Nanobody designs against ribosome-binding factor A

The target is ribosome-binding factor A from Mycoplasmatota.

Target sequence: MPKISIQKKESYYHQLIAQIINENLSEKFEVSVTAVKLSNDGSHLRVYFSFLKNDKKSLEYLENAKGFIKHKLAQQSTTYKVPELHFELDTVAKEVEKIDKLIKKIHQNDKKENQ

Starting nanobody, numbered sequentially along the chain: QVQLQESGGGVVGPGGSLRLACAFSGRLDNLKIIAWFRQTPGEERDFVAAITVSGGDTSYGDFVEGRFTITRDNAKNTVNLQMNFLKPEDTADYYCAAIYVYSPRVTAIYWGQGTQVTVSS

Here is the predicted structure of the unmutated complex.
Amino acid sequence: MPKISIQKKESYYHQLIAQIINENLSEKFEVSVTAVKLSNDGSHLRVYFSFLKNDKKSLEYLENAKGFIKHKLAQQSTTYKVPELHFELDTVAKEVEKIDKLIKKIHQNDKKENQ
Amino acid sequence: QVQLQESGGGVVGPGGSLRLACAFSGRLDNLKIIAWFRQTPGEERDFVAAITVSGGDTSYGDFVEGRFTITRDNAKNTVNLQMNFLKPEDTADYYCAAIYVYSPRVTAIYWGQGTQVTVSS
């Protein structure tokens, strides 16, 4: 019988939200999910984002897509009830941009191997 | 779930060396990059170094200026940061970060608890 901690649920949501965004929403911006924080009762999830550029517009885009994201979470998260989502900019986020060249190099190598 | 355990922090004099280690375990699919960042109180985290888990490609922050070397030990799932010629301005909390790359546009970052490096003047 599993006992699921807040940290395990946070890790699950962290991964799942990144996957949902990647599969459905990511065509016009570059984003990192840099942290999530689940309330102690599991009803509220704060999701922190870093964007490569256009922080305000990118966050607004995700805010406008929040209903879609919640719907996808409900379809894919059959084990857990879906918390209320709160999206925030991460103040540490600009430092992640400094590895962008390495991230792009990984992707270019993947394309070569697939061609 | 990735689990990160940092070690190797401590106190050294100027010009000294330290070797930080970050052991990672747990869920490893899409885990592509292990990185080190540092933070002084009241400041944002600064990028120090990163290495790809596969292939071993590296990137360094400009302030490193050849003084630090990031390496990986795939047998032990450990990434090391060798820090040489340390200066008082290198004093900070050093954080390991595991970076999952789902596409060039979307990543997720998990942070370690940090290890303190102090370079006494």
């Amino acid at each position: 019988m599993p006992k699921i901690s807040i940290q395990k649920k946070e890790s699950y949501y962290h991964q799942l939200i990144a996957q949902i965004i990647n599969e459905n929403l990511s065509e016009k911006f570059e984003v990192s999910v840099t942290a999530v924080k689940l309330s102690n009762d599991g009803s509220h999830l704060r999701v922190y984002f870093s964007f490569l550029k256009n922080d305000k517009k990118s966050l607004e885009y995700l805010e406008n897509a929040k209903g879609f994201i919640k719907h996808k979470l409900a379809q894919q998260s059959t084990t857990y009830k879906v918390p209320e989502l709160h999206f925030e900019l991460d103040t540490v986020a600009k430092e992640v941009e400094k590895i962008d060249k390495l991230i792009k190099k990984i992707h270019q190598n993947d394309k070569k191997e697939n061609q | 779930q990735v689990q990160l355990q940092e070690s190797g922090g401590g106190v050294v004099g100027p010009g000294g060396s330290l070797r930080l280690a970050c052991a990672f375990s747990g869920r490893l699919d899409n885990l592509k990059i292990i990185a080190w960042f540092r933070q002084t109180p009241g400041e944002e985290r600064d990028f120090v170094a990163a290495i790809t888990v596969s292939g071993g490609d590296t990137s360094y922050g400009d302030f490193v200026e050849g003084r630090f070397t990031i390496t990986r030990d795939n047998a032990k799932n450990t990434v090391n940061l060798q820090m040489n010629f340390l200066k008082p301005e290198d004093t900070a909390d050093y954080y390991c970060a595991a970076i999952y790359v789902y596409s060039p546009r979307v990543t997720a970052i998990y942070w370690g608890q940090g290890t303190q490096v102090t370079v006494s003047s």

All structures and binding effects described here are computational predictions, not experimental measurements.

1. The first mutant changes the nanobody from R to S at position 27 (CDR1), A to Y at 50 (CDR2) and R to Y at 105 (CDR3). It scores far below the starting design, which remains the running best. No reliable binding pose emerges. Originally, R27 hydrogen-bonds to target Q15, and R105 lies against target S26, E27 and E30, an acidic patch suited to arginine. A50 only grazes target L102 and may lack room for a ring, but any of the replacements could be responsible.

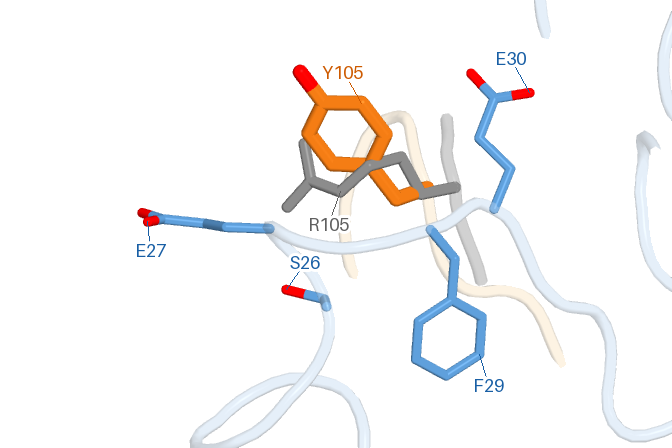
R to Y at position 105 near target S26, E27 and E30, with the old side chain gray, the new one orange and target residues blue. In every panel, a dashed line is a polar contact in that particular model; the description keeps to bonds found in a majority of the models.

2. Three CDR3 replacements, T to S at position 107, A to S at 108 and I to L at 109, leave predicted affinity about unchanged and are not kept. Positions 107 and 109 still pair through their backbones with the target strand at V31 and V33, and serine preserves threonine's hydrogen bond to target S32. New contacts, from S108 to target V33 and L109 to target H14, may be offset by losses at target Q19, I21 and S26.

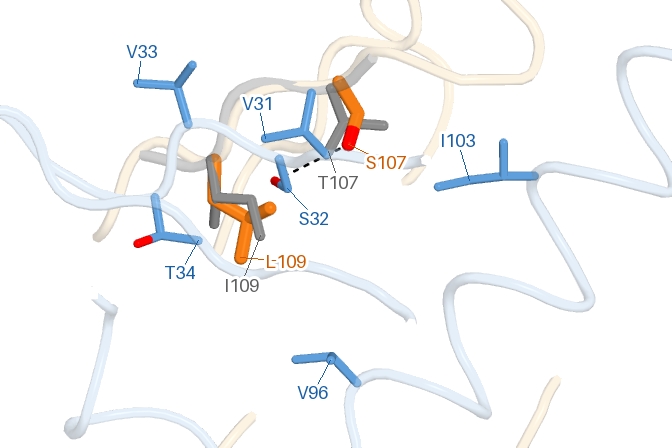
T to S at position 107 and I to L at 109, beside target V31 to T34.

3. Combining A to L at position 50, A to W at 108 and Y to P at 110 is computed to be highly unfavorable, and the mutant is dropped. The model cannot place it with confidence. A108 sits close to target H14, A18 and V33, where tryptophan probably does not fit. Proline removes the ring that rests on target H14 and may distort the end of CDR3. Position 50 is also enlarged, so the cause stays open.

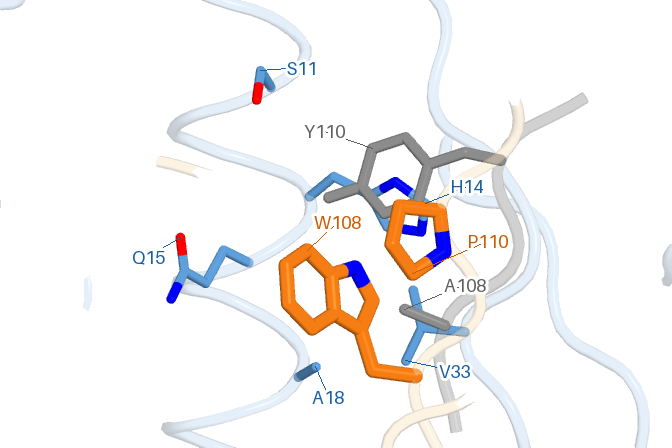
A to W at position 108 and Y to P at 110, near target H14, A18 and V33.

4. With R to L at position 27, R to L at 105 and Y to T at 110, the nanobody is predicted to bind worse, and the starting design stands. L27 loses touch with target Q15, and T110 is left barely reaching target H14. L105 keeps the backbone pairing with target V31, but loses the hydrogen bond to target S26 and offers no charge to the nearby glutamates.

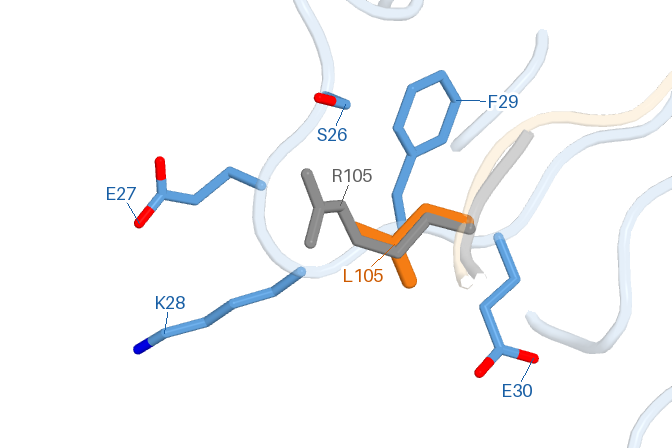
R to L at position 105, beside target S26 to E30.

5. The mutant with Y to F at position 102, P to A at 104 and I to L at 109, all in CDR3, scores level with the running best and is set aside. F102 covers target A18, Q19 and N22 as tyrosine does, suggesting that the hydroxyl is dispensable, and A104 still meets target H107. Backbone hydrogen bonds form with target H14 and K98, while R27 lets go of target Q15.

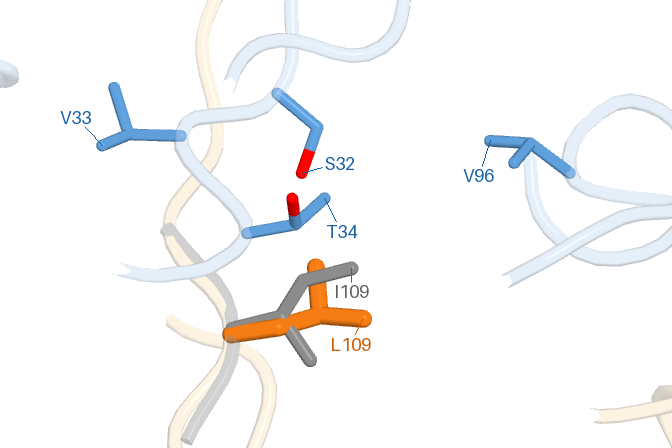
I to L at position 109, near target S32, V33 and T34.

6. Replacing R to L at position 27, G to R at 56 (CDR2) and Y to F at 110 is expected to enhance affinity, making this the running best. F110 spreads across S11, H14 and Q15 of the target helix, where tyrosine packs only against H14. That broader fit is the likeliest explanation, although it is not tested alone. L27 gives up the hydrogen bond to target Q15, and R56 merely brushes target N109 and E113.

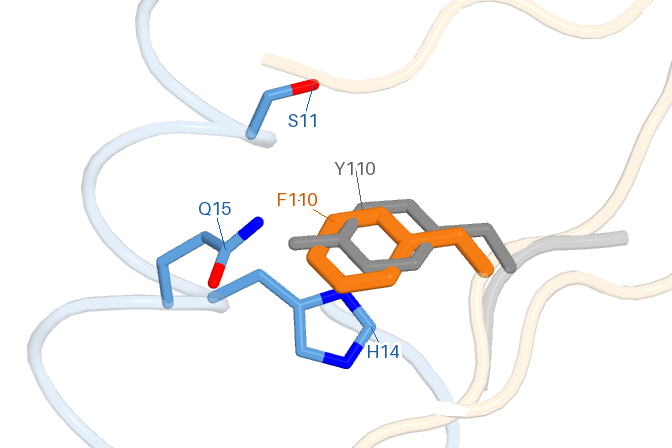
Y to F at position 110, near target S11, H14 and Q15.

7. The CDR3 replacements S to G at position 103, T to S at 107 and A to S at 108 score above the running best, and all are carried forward. Position 103 trades a side-chain hydrogen bond to target N22 for a backbone one to target H107. S107 preserves the strand pairing, S108 settles against target H14 and V33, and framework D62 reaches target E95. Both serines also appear in the neutral mutant 2, so glycine's flexibility may matter, but the backgrounds differ.

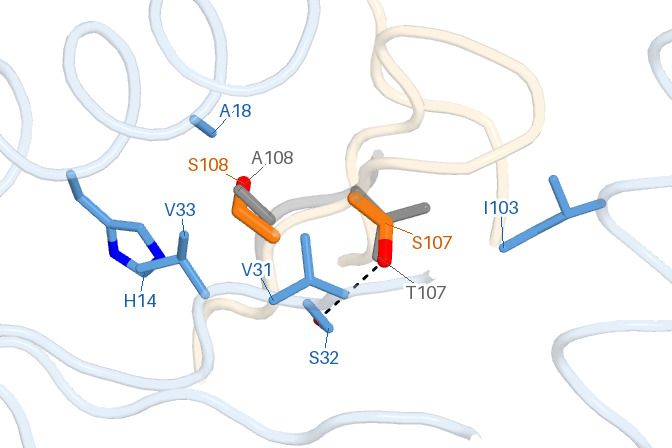
T to S at position 107 and A to S at 108, near target H14, A18 and V31 to V33.

8. L to R at position 27, I to L at 109 and F to Y at 110 together are expected to reduce affinity, and are discarded. R27 regains its hydrogen bond to target Q15, but Y110 retreats to target H14 alone, and L109 packs against target V96 instead of T34. The framework gains contacts at target V92 and A93 while losing hydrogen bonds to S11, E95 and K98.

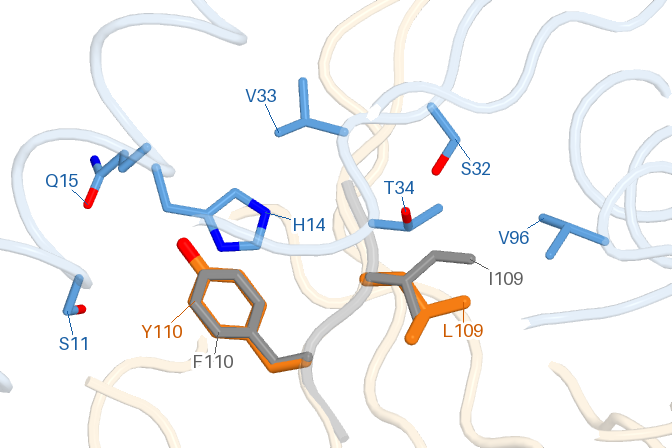
I to L at position 109 and F to Y at 110, near target S11, H14, Q15, T34 and V96.

9. This mutant carries T to S at position 58 (CDR2), I to L at 109 and F to Y at 110. It scores below the running best, which is retained. Either residue at 58 hardly touches target L102, and L109 now keeps the contact with target T34. Tyrosine again gives up target S11 and Q15, which supports a preference for phenylalanine, though leucine accompanies it both times. Framework hydrogen bonds to target T34 and E95 also disappear.

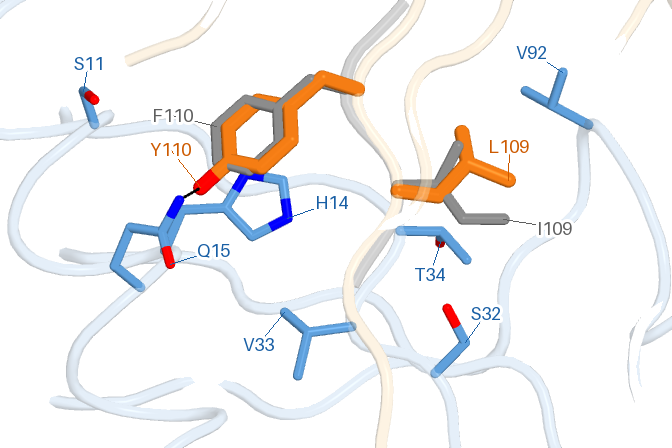
I to L at position 109 and F to Y at 110, near target S11, H14, Q15 and S32 to T34.

10. L to I at position 31 (CDR1) with I to L at 109 is computed to be favorable, and becomes the running best. The contacts do not readily explain this. Position 31 has no lasting target contact either way, and L109 loses its packing against target T34. S108 gains a hydrogen bond to target H14 but leaves V33, and F110 leaves target S11. An indirect effect on loop shape is possible.

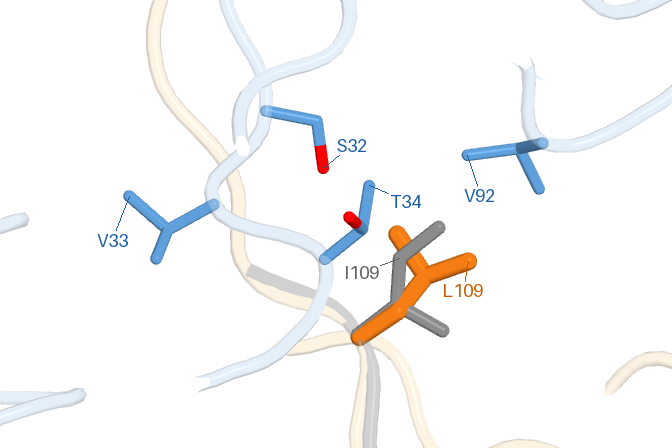
I to L at position 109, beside target S32 to T34 and V92.

11. With L to Q at position 27, Y to F at 100 (CDR3) and L to I at 109, the nanobody is predicted to bind better, and this mutant takes over as the running best. Q27 hydrogen-bonds to target Q15, a natural pairing of amides that leucine cannot offer. F100 packs against that same residue, as tyrosine does. I109 recovers target T34 and adds a backbone hydrogen bond to target H14, while S108 shifts from H14 to V33. The gain cannot be assigned to one replacement.

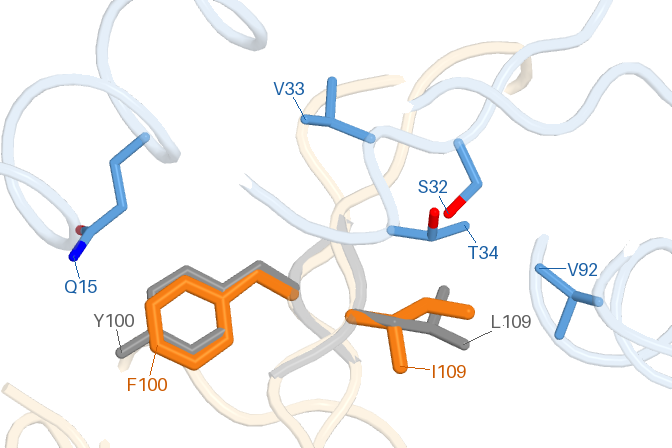
L to I at position 109 and Y to F at 100, near target Q15 and S32 to T34.

12. I to L at position 33 (CDR1), S to K at 59 (CDR2) and F to M at 110 give a mutant that scores far below the running best and is not kept. L33 adds target I103 to its contacts with L102 and I106, so packing there is not obviously harmed. K59, however, brings a positive charge against target K98, and M110 loses the ring contact with target H14. Either could be costly, and hydrogen bonds to target Q15, E95 and K98 vanish too.

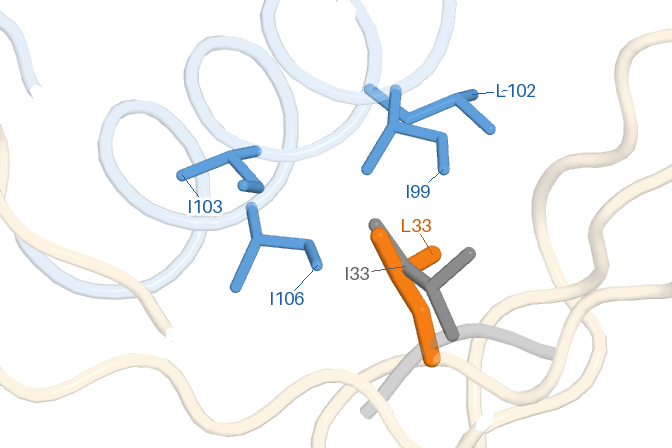
I to L at position 33, near target I99, L102, I103 and I106.

13. Changing F to Y at position 100 and R to G at 105 is expected to reduce affinity sharply, so the running best holds. Glycine keeps the backbone pairing with target V31, but forfeits the packing against target S26 and the salt bridge that R105 makes with target E30 in the running best. Y100 also draws away from target Q15. Since earlier running bests tolerate Y100, losing arginine is probably the larger cost.

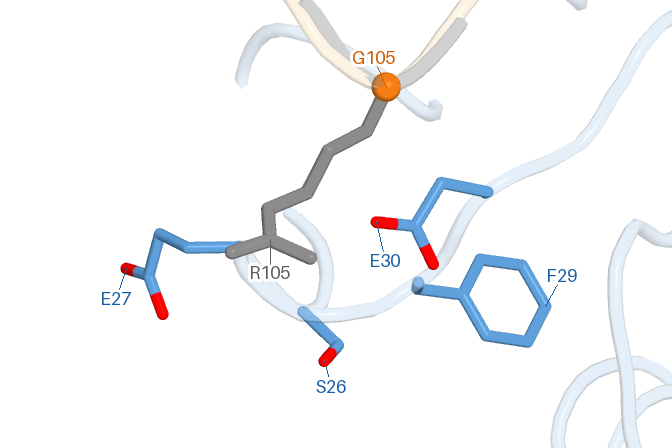
R to G at position 105, near target S26, E27, F29 and E30.

14. S to V at position 107 with F to L at 110 is computed to be strongly unfavorable and is dropped. No dependable pose is found. Valine lacks the hydroxyl with which both serine and the similarly shaped threonine bond to target S32. Leucine removes the aromatic face presented to target H14 and Q15. Either change could unsettle this stretch of CDR3.

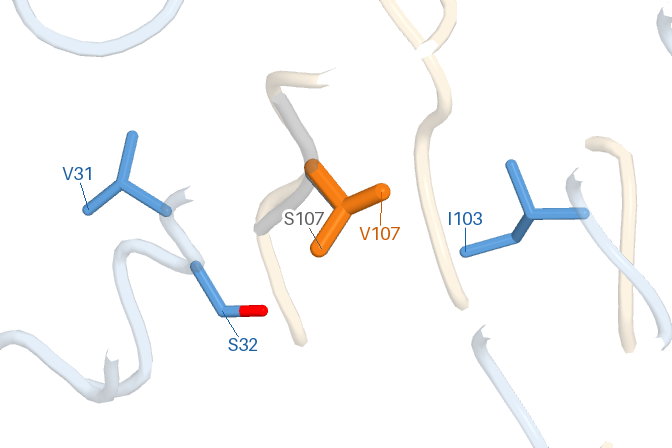
S to V at position 107, near target V31, S32 and I103.

15. A mutant with Q to R at position 27, V to P at 101 (CDR3) and S to A at 108 is predicted to bind much worse, leaving the running best in place. R27 makes no stable contact here, A108 loosens from target V33, and F100 comes off target Q15. P101 still packs against target I103, but its constrained backbone may reshape the loop, which would be consistent with the shifted contacts of Y102 and V106.

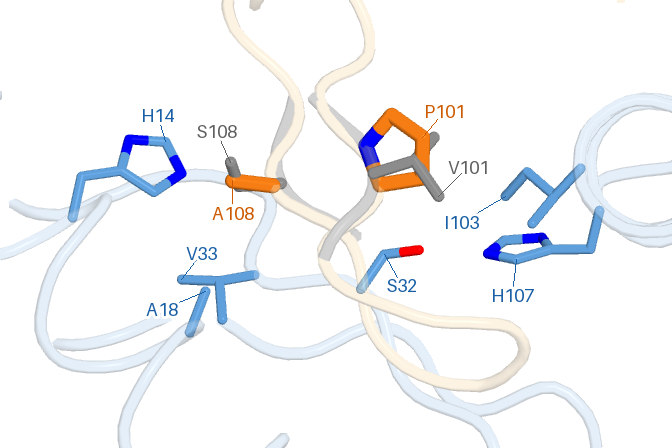
S to A at position 108 and V to P at 101, near target H14, A18, V33 and I103.

16. Q to L at position 27, V to S at 106 (CDR3) and I to T at 109 score far below the running best and are not adopted. V106 nestles among target A18, I21, N22 and V31. Serine bonds to the backbone of A18 but abandons I21 and V31, probably a poor exchange in so hydrophobic a site. T109 keeps isoleucine's contacts and adds a hydrogen bond to target S32. L27 loses the bond to target Q15, although binder N30 supplies another.

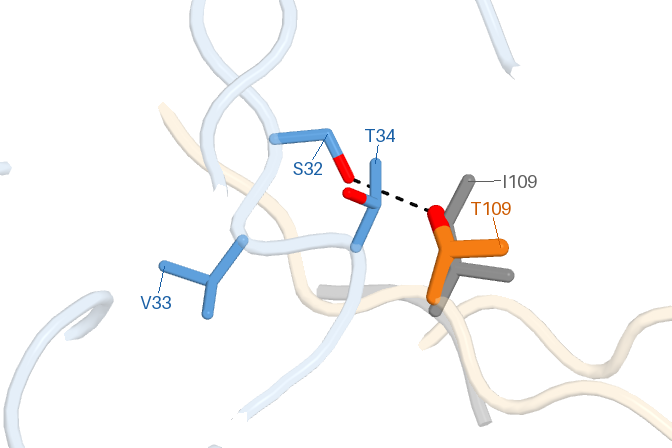
I to T at position 109, beside target S32, V33 and T34.

Mutant 11 is the best design overall, scoring far above the start with a confidently predicted interface. It differs from the start by Q27, I31, R56, F100, G103, S107, S108 and F110.

Final sequence: QVQLQESGGGVVGPGGSLRLACAFSGQLDNIKIIAWFRQTPGEERDFVAAITVSGRDTSYGDFVEGRFTITRDNAKNTVNLQMNFLKPEDTADYYCAAIFVYGPRVSSIFWGQGTQVTVSS

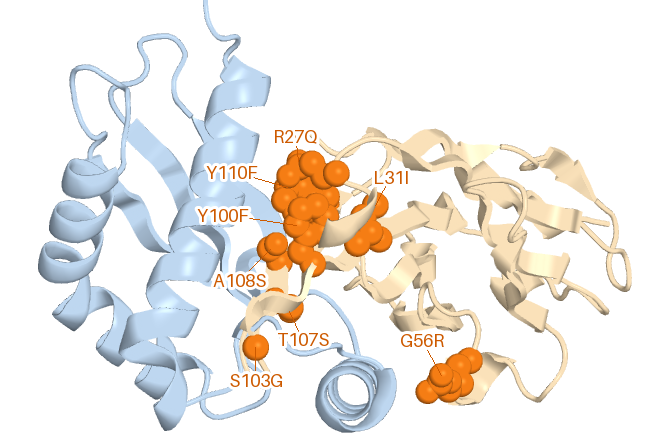
The final complex, with the target pale blue, the nanobody pale orange and side chains that differ from the start as orange spheres.

The predictions favor a CDR3 whose backbone, at positions 105, 107 and 109, pairs with the target strand at V31 and V33. Along it, they favor arginine at 105 for target E30, hydrophobic valine at 106, serine or threonine at 107 for target S32, and a small residue at 108. Isoleucine and leucine both serve at 109. Against the neighboring target helix, the preferred residues are phenylalanine at 110, aromatics at 100 and 102, and glutamine at 27 for target Q15.

On the target's C-terminal helix, the model favors hydrophobic cover of I99, L102, I103 and I106 by binder I33, F47, I99 and V101, with binder D57 and D62 pairing with target K105 and K98. With the caution that every mutant combines replacements, the predictions argue against bulk at 50 or 108, lysine at 59, proline at 101, serine at 106, and removing the charge at 105, the hydroxyl at 107 or the ring at 110.